The surface that this 72-residue minibinder covers is an exposed strand and the neighbouring helices and loops of TagF, a type VI secretion system-associated protein from Alcaligenaceae. All structures and effects described here come from a structure prediction model, and real binding may differ.

Target sequence: MSAPSYTPSIDDLSRALGWYGKLPAAGDFVRRRLSSDVVNWWHRWLELGLPNLKENHSGQTMFFHAPIWNFALPASHGAPMVQLGCIAPSRDRVGRLYPLLVSLYLPPDYYDPQLLMGSSRFYQQAGQSLLQAVSLGCSVEQFDRSLGNISLTMTAMLKRKTAVEPPQNGGDILSILNAGHEQPPIERFQEMNSSWPDLANYFNPTGSNSFWWTNQATGAASRAQMHGGAPNNALFKTLFLSFQ

Starting binder: DFNLEVDDPDFELDKEVEFEDGRRRYTFRLRNQDGEELSSVVNPDDPGARKFVQRFQDAARRRFGVTLKLID

Backbone model:
Amino acid sequence: MSAPSYTPSIDDLSRALGWYGKLPAAGDFVRRRLSSDVVNWWHRWLELGLPNLKENHSGQTMFFHAPIWNFALPASHGAPMVQLGCIAPSRDRVGRLYPLLVSLYLPPDYYDPQLLMGSSRFYQQAGQSLLQAVSLGCSVEQFDRSLGNISLTMTAMLKRKTAVEPPQNGGDILSILNAGHEQPPIERFQEMNSSWPDLANYFNPTGSNSFWWTNQATGAASRAQMHGGAPNNALFKTLFLSFQ
Amino acid sequence: DFNLEVDDPDFELDKEVEFEDGRRRYTFRLRNQDGEELSSVVNPDDPGARKFVQRFQDAARRRFGVTLKLID
């Protein structure tokens, strides 16, 4: 039985952290708490990219050793929701290659730049959960349980912002000037800020650009990718097939 | 087309050109001496390519504080 498709309220965002793909503990695809539209959107792109693993004699090895990538995706180009999460190279129990991804998804109306500003722990925890699932062989249920703590953290962040004030993204010019003037040192507080300083001020939840960066909590070299338009074959190759 | 130069000698900027199905595709890679990398892919023949290259220039300034100059 697949999870029902929702657009969750802010109070239900703890249930909006879903996942999809293959992991060593399972014999085939698994998905939890992602709507069919979101899963199909990912699958169409990933299925387009996976044949590239056979075009290069080392493609499967490159994919298997690619880093875990963080992402921030707009609700555009066929994706109905803003998505924040991580994606890892993976495989099922019998070794068939396919990524595993975790996605916190929300309507663009619920997106607030403060969500990205406070998201460093979310990306760290999501990346580490993925690493355990794809490298250390935890069970499907252990992996799913590990995501529960992450959902609670993000829910608390959103409730705090809802109780305080509307987002300050209406002052775009001042935010841009401040972003160019001073950036807090991201390495002292948040991994994500180091890779994309000030992303919260220029990520457009309904725009055309998606932002990708390696998950530092899993030891990856610092790489970042900005992508325009829908994910395509070139993006897949850049994320999974271009490292050394 | 879309020849970029970086204003900081501690950075390396590379443009890889691919041809797939008769279409050109550029991959820009900007890397510092610590091995940190910013990259992006542009189809130079797309009508929005210039605007997207400008966004890559902006990303380089925001992430690394460096200016990429478009030559042409």

The binder's fourth strand pairs with the target backbone from S222 to M226, and its helix lies alongside. Each trial makes one replacement in the reference, the best design so far, beginning with the starting binder.

In the binder's helix, R63 rests against target S195 and P197 and hydrogen-bonds to S222. What does R63->K do?

Predicted binding is about the same, so R63 stays. In a shifted pose, lysine touches target P197 and bonds to the S195 backbone, perhaps trading one hydrogen bond for another.

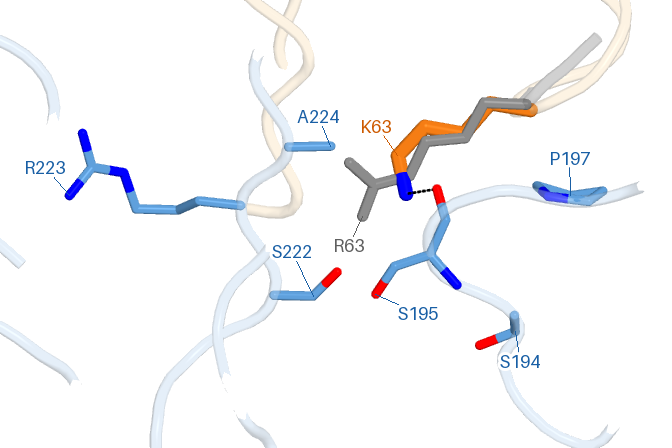
R63->K is shown near target S195, P197 and S222, with the old side chain gray, the new one orange and target residues blue. The close-ups each come from a single predicted structure, whose polar contacts are dashed; a bond that most other predictions lack is treated as absent in the text.

R25, on the binder's third strand, lies against target A234. How does R25->W fare?

Predicted binding is much stronger, and W25 enters the reference. The tryptophan meets target N232 and the pose shifts: binder E18 gains a salt bridge to target K237, and binder E20 a hydrogen bond to N232. The benefit may come from this wider rearrangement as well as from the ring itself.

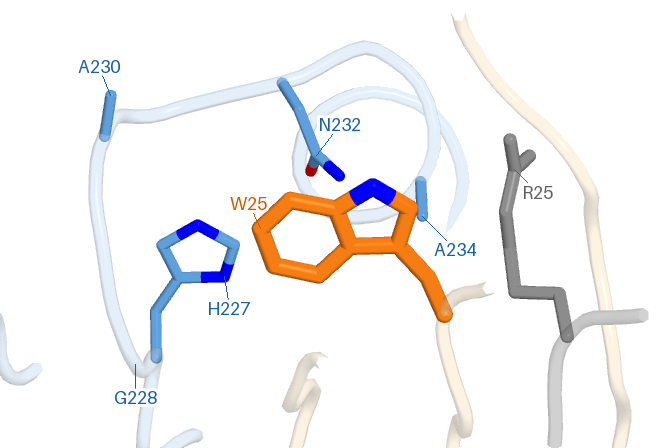
R25->W is shown with target H227, G228, N232 and A234.

On the fourth strand, binder E36 only grazes target S222. What follows from E36->I?

The replacement makes predicted binding much weaker and is dropped. Isoleucine sits against S222, but binder E20 loses target N232 and binder R55 loses target Y202. A branched, nonpolar side chain here may unsettle distant parts of the interface.

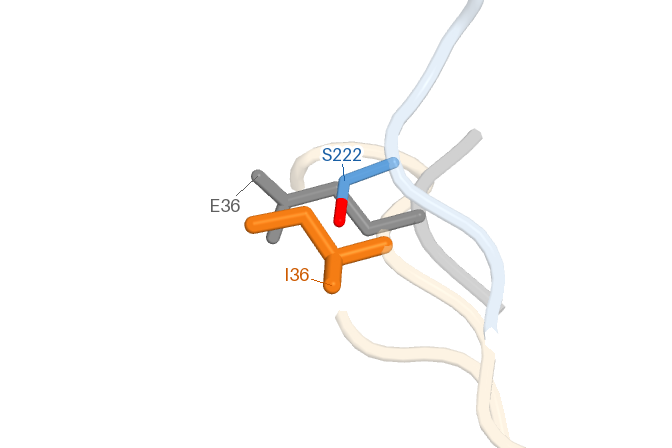
E36->I is shown beside target S222.

Binder R55, in the helix, leans on target Y202 and hydrogen-bonds to its backbone. What happens with R55->L?

Stronger predicted binding brings L55 into the reference. Leucine still contacts Y202, and binder A59 now touches that tyrosine and forms a backbone hydrogen bond with it. A shorter, nonpolar side chain probably lets the helix settle against the aromatic ring.

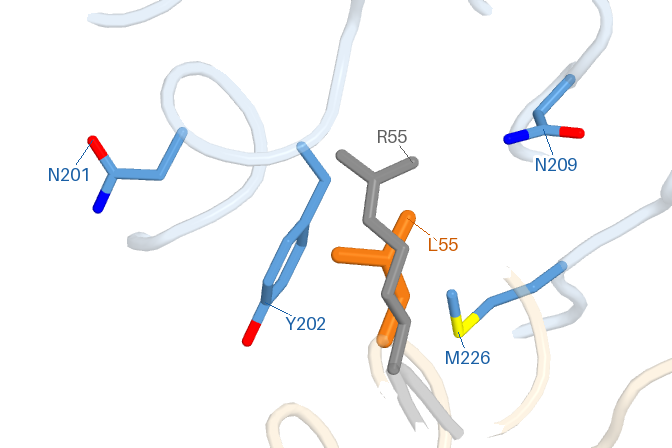
R55->L is shown with target Y202, N209 and M226.

Further along the helix, binder R62 forms a salt bridge with target D198. Does R62->K make a difference?

Predicted binding hardly moves, and R62 is retained. Lysine stays against D198 without the salt bridge, which suggests that this particular pairing contributes little.

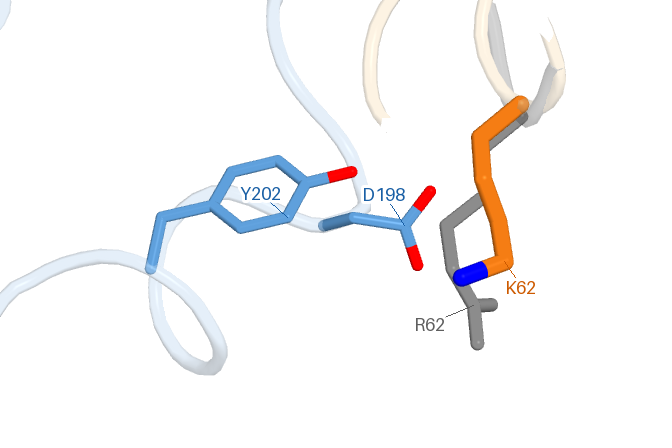
R62->K is shown near target D198 and Y202.

Binder E36 is still in light contact with target S222. What comes of E36->N?

There is no clear change in predicted binding, so E36 remains. Asparagine hydrogen-bonds to the S222 backbone. Taken with the isoleucine result, this suggests that the position suits a polar side chain but needs no charge.

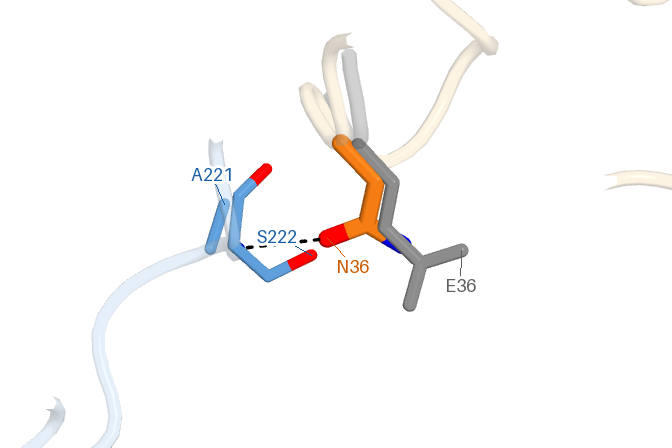
E36->N is shown beside target A221 and S222.

The ring of binder W25 rests on target N232. How does W25->Y compare?

The two are about level in predicted binding, and the reference keeps W25. Tyrosine only brushes N232 and binder E20 loses its bond there, while binder R29 and L38 gain contacts with target T238 and M226, respectively. Either aromatic ring appears to serve.

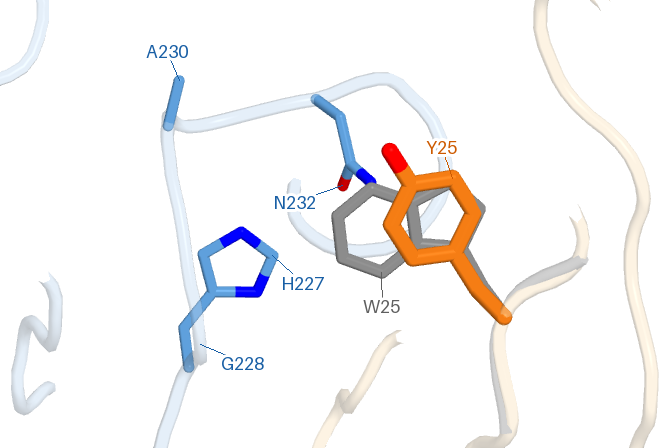
W25->Y is shown with target H227, G228 and N232.

E20, on the binder's second strand, touches target N232 and N233, hydrogen-bonding to the first and to the backbone of the second. What is the effect of E20->I?

Predicted binding holds steady, and E20 stays. Isoleucine fits against target N232 and A234, and binder R29 gains a bond to target T238. Close packing may make up for the lost hydrogen bonds.

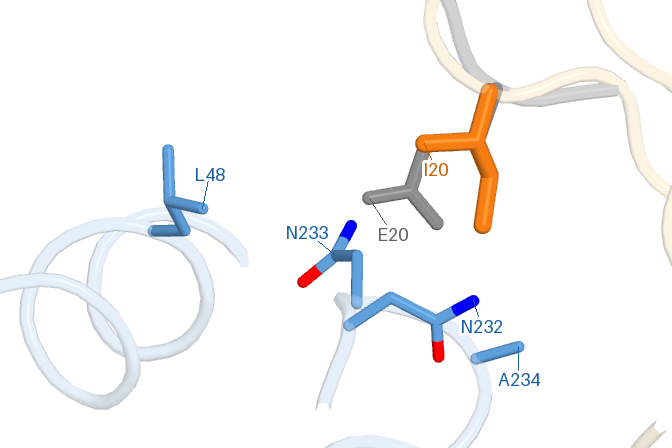
E20->I is shown near target N232, N233 and A234.

In the helix, binder A59 touches target Y202 and bonds to it through the backbone. What does A59->I bring?

It leaves predicted binding much as it was and is not kept. Isoleucine reaches target W196 as well as Y202, but binder D58 no longer lies against Y202. Gains and losses along the helix seem to cancel.

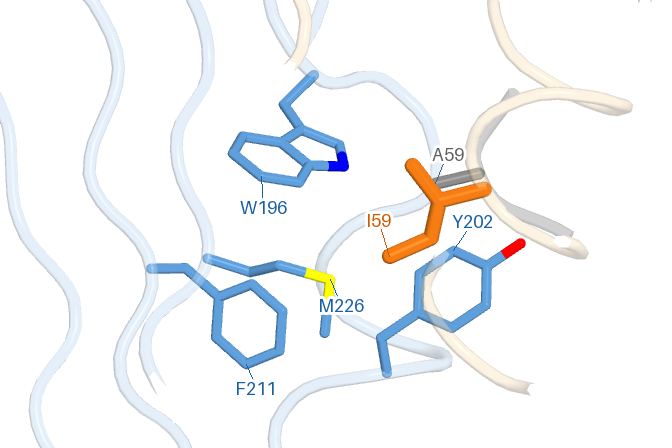
A59->I is shown among target W196, Y202, F211 and M226.

Binder F52, also in the helix, lies across target N209, M226, H227 and G228. How does the design respond to F52->N?

Predicted binding is weaker, so F52 remains. Asparagine hydrogen-bonds to N209 but gives up the other contacts, and binder F56 loses target M226. A small polar group is probably a poor substitute for the broad face of the ring.

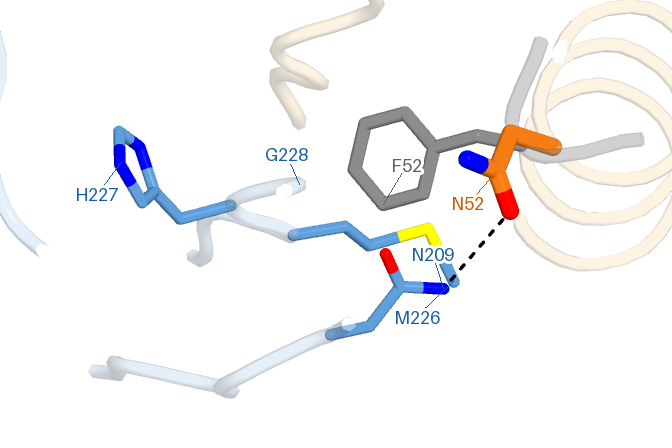
F52->N is shown with target N209, M226, H227 and G228.

Binder E20 continues to bond with target N232 and the N233 backbone. Where does E20->H lead?

It leads to weaker predicted binding and is set aside. Histidine touches N233 but makes neither hydrogen bond. Unlike glutamate and isoleucine, it also misses N232, which may explain the difference.

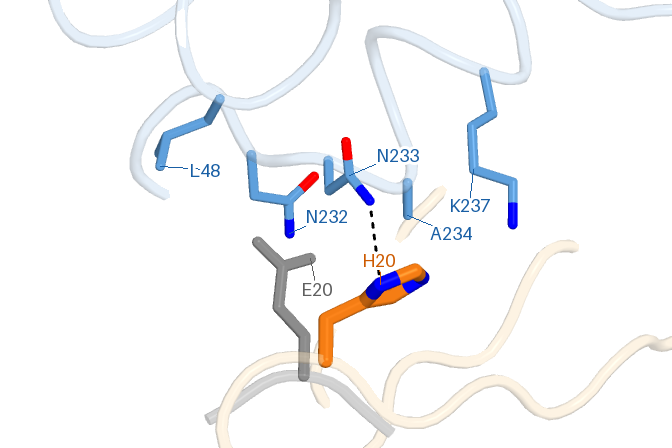
E20->H is shown near target N232, N233, A234 and K237.

Binder A59 presents just a methyl group to target Y202. What happens after A59->E?

Predicted binding is essentially unchanged, and A59 stays. Glutamate hydrogen-bonds to target W196 and Y202 and touches M226, but brings its negative charge close to target D198. That repulsion, with binder D58 losing its hold on Y202, may offset the new bonds.

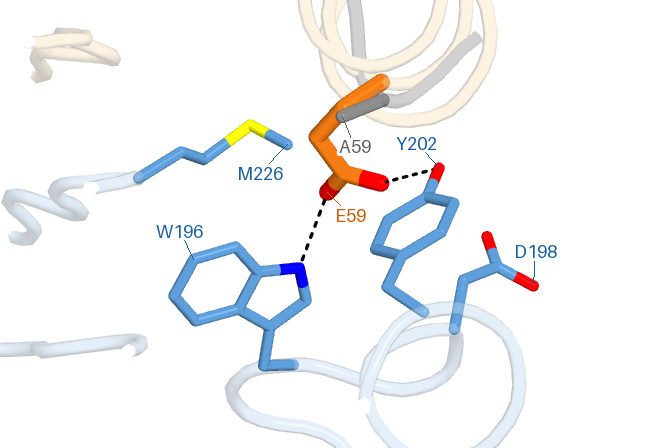
A59->E is shown among target W196, D198, Y202 and M226.

On the fourth strand, binder S39 pairs its backbone with target A224 and M226, and also hydrogen-bonds to Q225 and the A224 backbone. What results from S39->Q?

Much weaker predicted binding rules the replacement out. Glutamine preserves the strand pairing and a bond to Q225, and presses against that residue, but lacks the extra bond to A224. The longer side chain may fit poorly, though the contacts do not fully explain so large a loss.

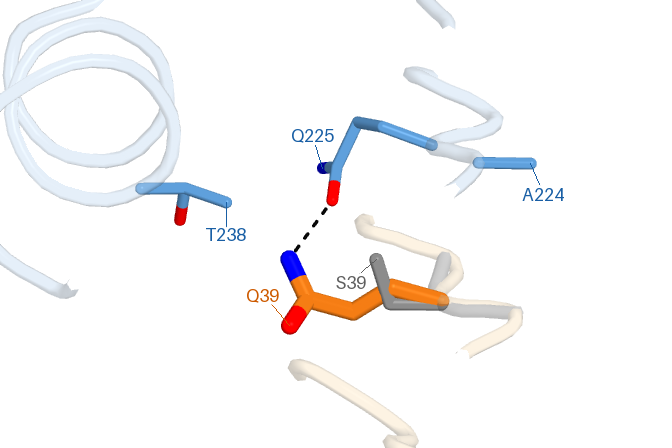
S39->Q is shown with target A224, Q225 and T238, the old binder laid onto the new pose.

The side chain of binder E20 extends to target N232 and N233. What does E20->S do?

Predicted binding becomes much weaker, and E20 is kept. Serine makes only glancing contact with N233. Across the variants at this position, reaching N232 seems to matter more than carrying a charge.

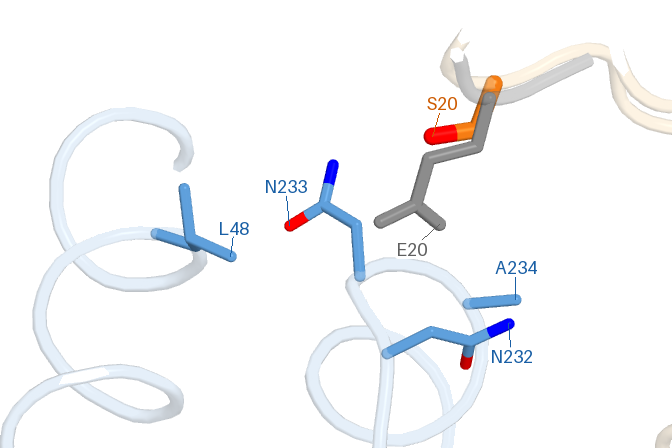
E20->S is shown near target N232, N233 and A234.

Binder S40, on the fourth strand, skims target Q225 and M226. Does S40->T change anything?

Predicted binding is similar, so the reference retains S40. Threonine lies against M226 and bonds to its backbone, while binder E20 loses its bond to target N232, possibly an even exchange.

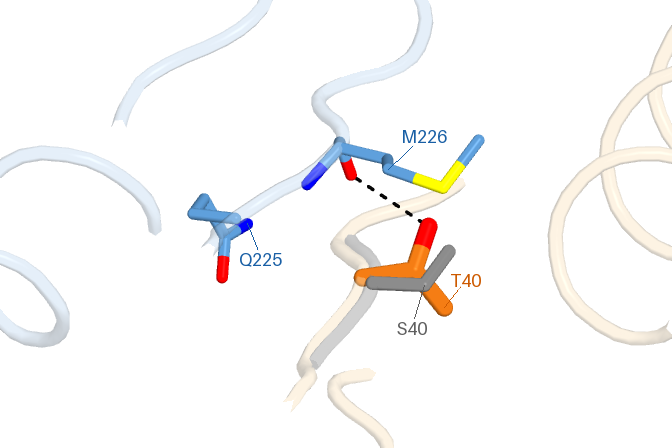
S40->T is shown beside target Q225 and M226.

Next to it, binder S39 bonds to target Q225 and the A224 backbone within the paired strands. How does S39->Y turn out?

With tyrosine, predicted binding is much weaker, and S39 stays. The backbone pairing survives and the ring contacts target Q225 and T238, but serine's additional hydrogen bonds are gone. Both larger residues fare badly, suggesting that this position needs a small side chain.

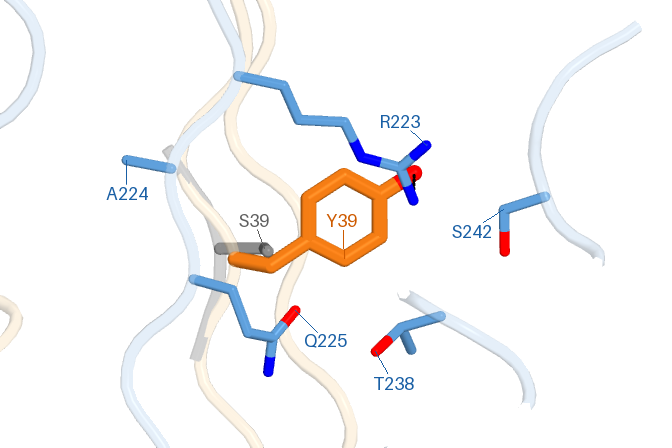
S39->Y is shown with target A224, Q225 and T238.

Binder V41, on the same strand, pairs its backbone with target M226 and G228 and touches H227. What is the outcome of V41->T?

Predicted binding is stronger, and T41 joins the reference. Threonine keeps the pairing and adds hydrogen bonds to target Q225, H227 and the M226 backbone. Binder W25 gains contact with H227 and G228, although binder S39 loses its extra bonds. A hydroxyl on a valine-sized side chain likely suits these polar neighbours.

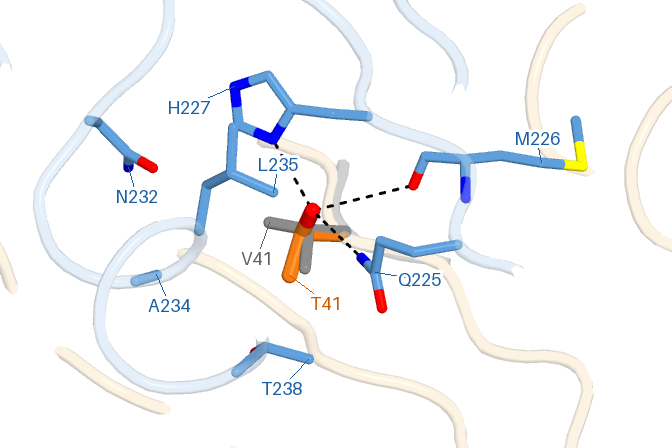
V41->T is shown near target Q225, M226 and H227.

On the third strand, binder R29 makes only faint contact with target T238 and S242. What follows from R29->M?

Little changes in predicted binding, and R29 remains. Methionine finds no lasting target contact, while binder L38 gains one with target W196. Position 29 appears peripheral in this pose.

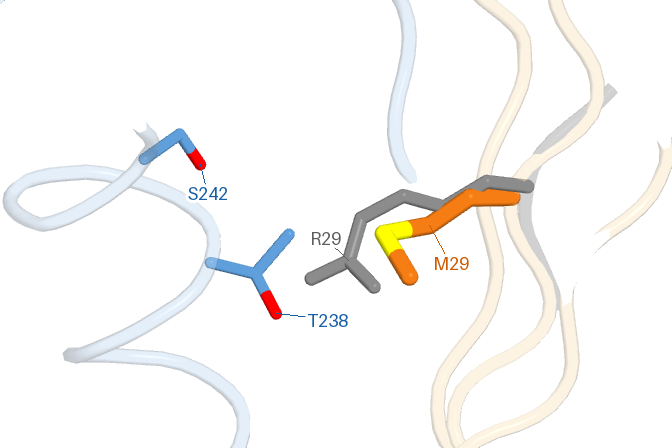
R29->M is shown with target T238 and S242.

The best design overall carries R25->W, R55->L and V41->T, and its predicted binding is much stronger than that of the starting binder.

Final binder: DFNLEVDDPDFELDKEVEFEDGRRWYTFRLRNQDGEELSSTVNPDDPGARKFVQLFQDAARRRFGVTLKLID

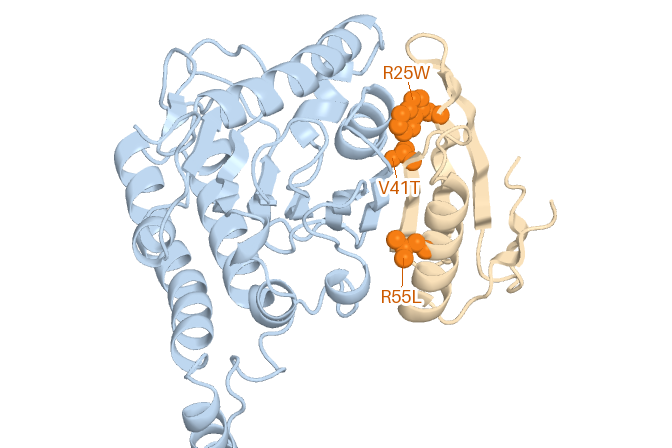
The whole final complex shows the target in pale blue and the binder in pale orange, with side chains that differ from the start as orange spheres.

Against this target, the predictions favor a binder strand whose residues 37, 39 and 41 pair with the target backbone from S222 to G228. Along it, they favor a polar residue at 36, a small serine at 39 and threonine at 41. Binder E37 adds a salt bridge to target R223, though no trial tests it.

Around that strand, they favor an aromatic ring at binder position 25 and a side chain at 20 that reaches target N232, as glutamate and isoleucine do. In the binder's helix, they favor nonpolar packing, with F52 over target M226 to G228 and L55 against target Y202. Binder positions 29, 40, 59, 62 and 63 tolerate the replacements tried without a clear gain, even when new contacts appear. The choices to avoid for predicted binding are bulky residues at 39, isoleucine at 36, serine or histidine at 20, and asparagine in place of the ring at 52.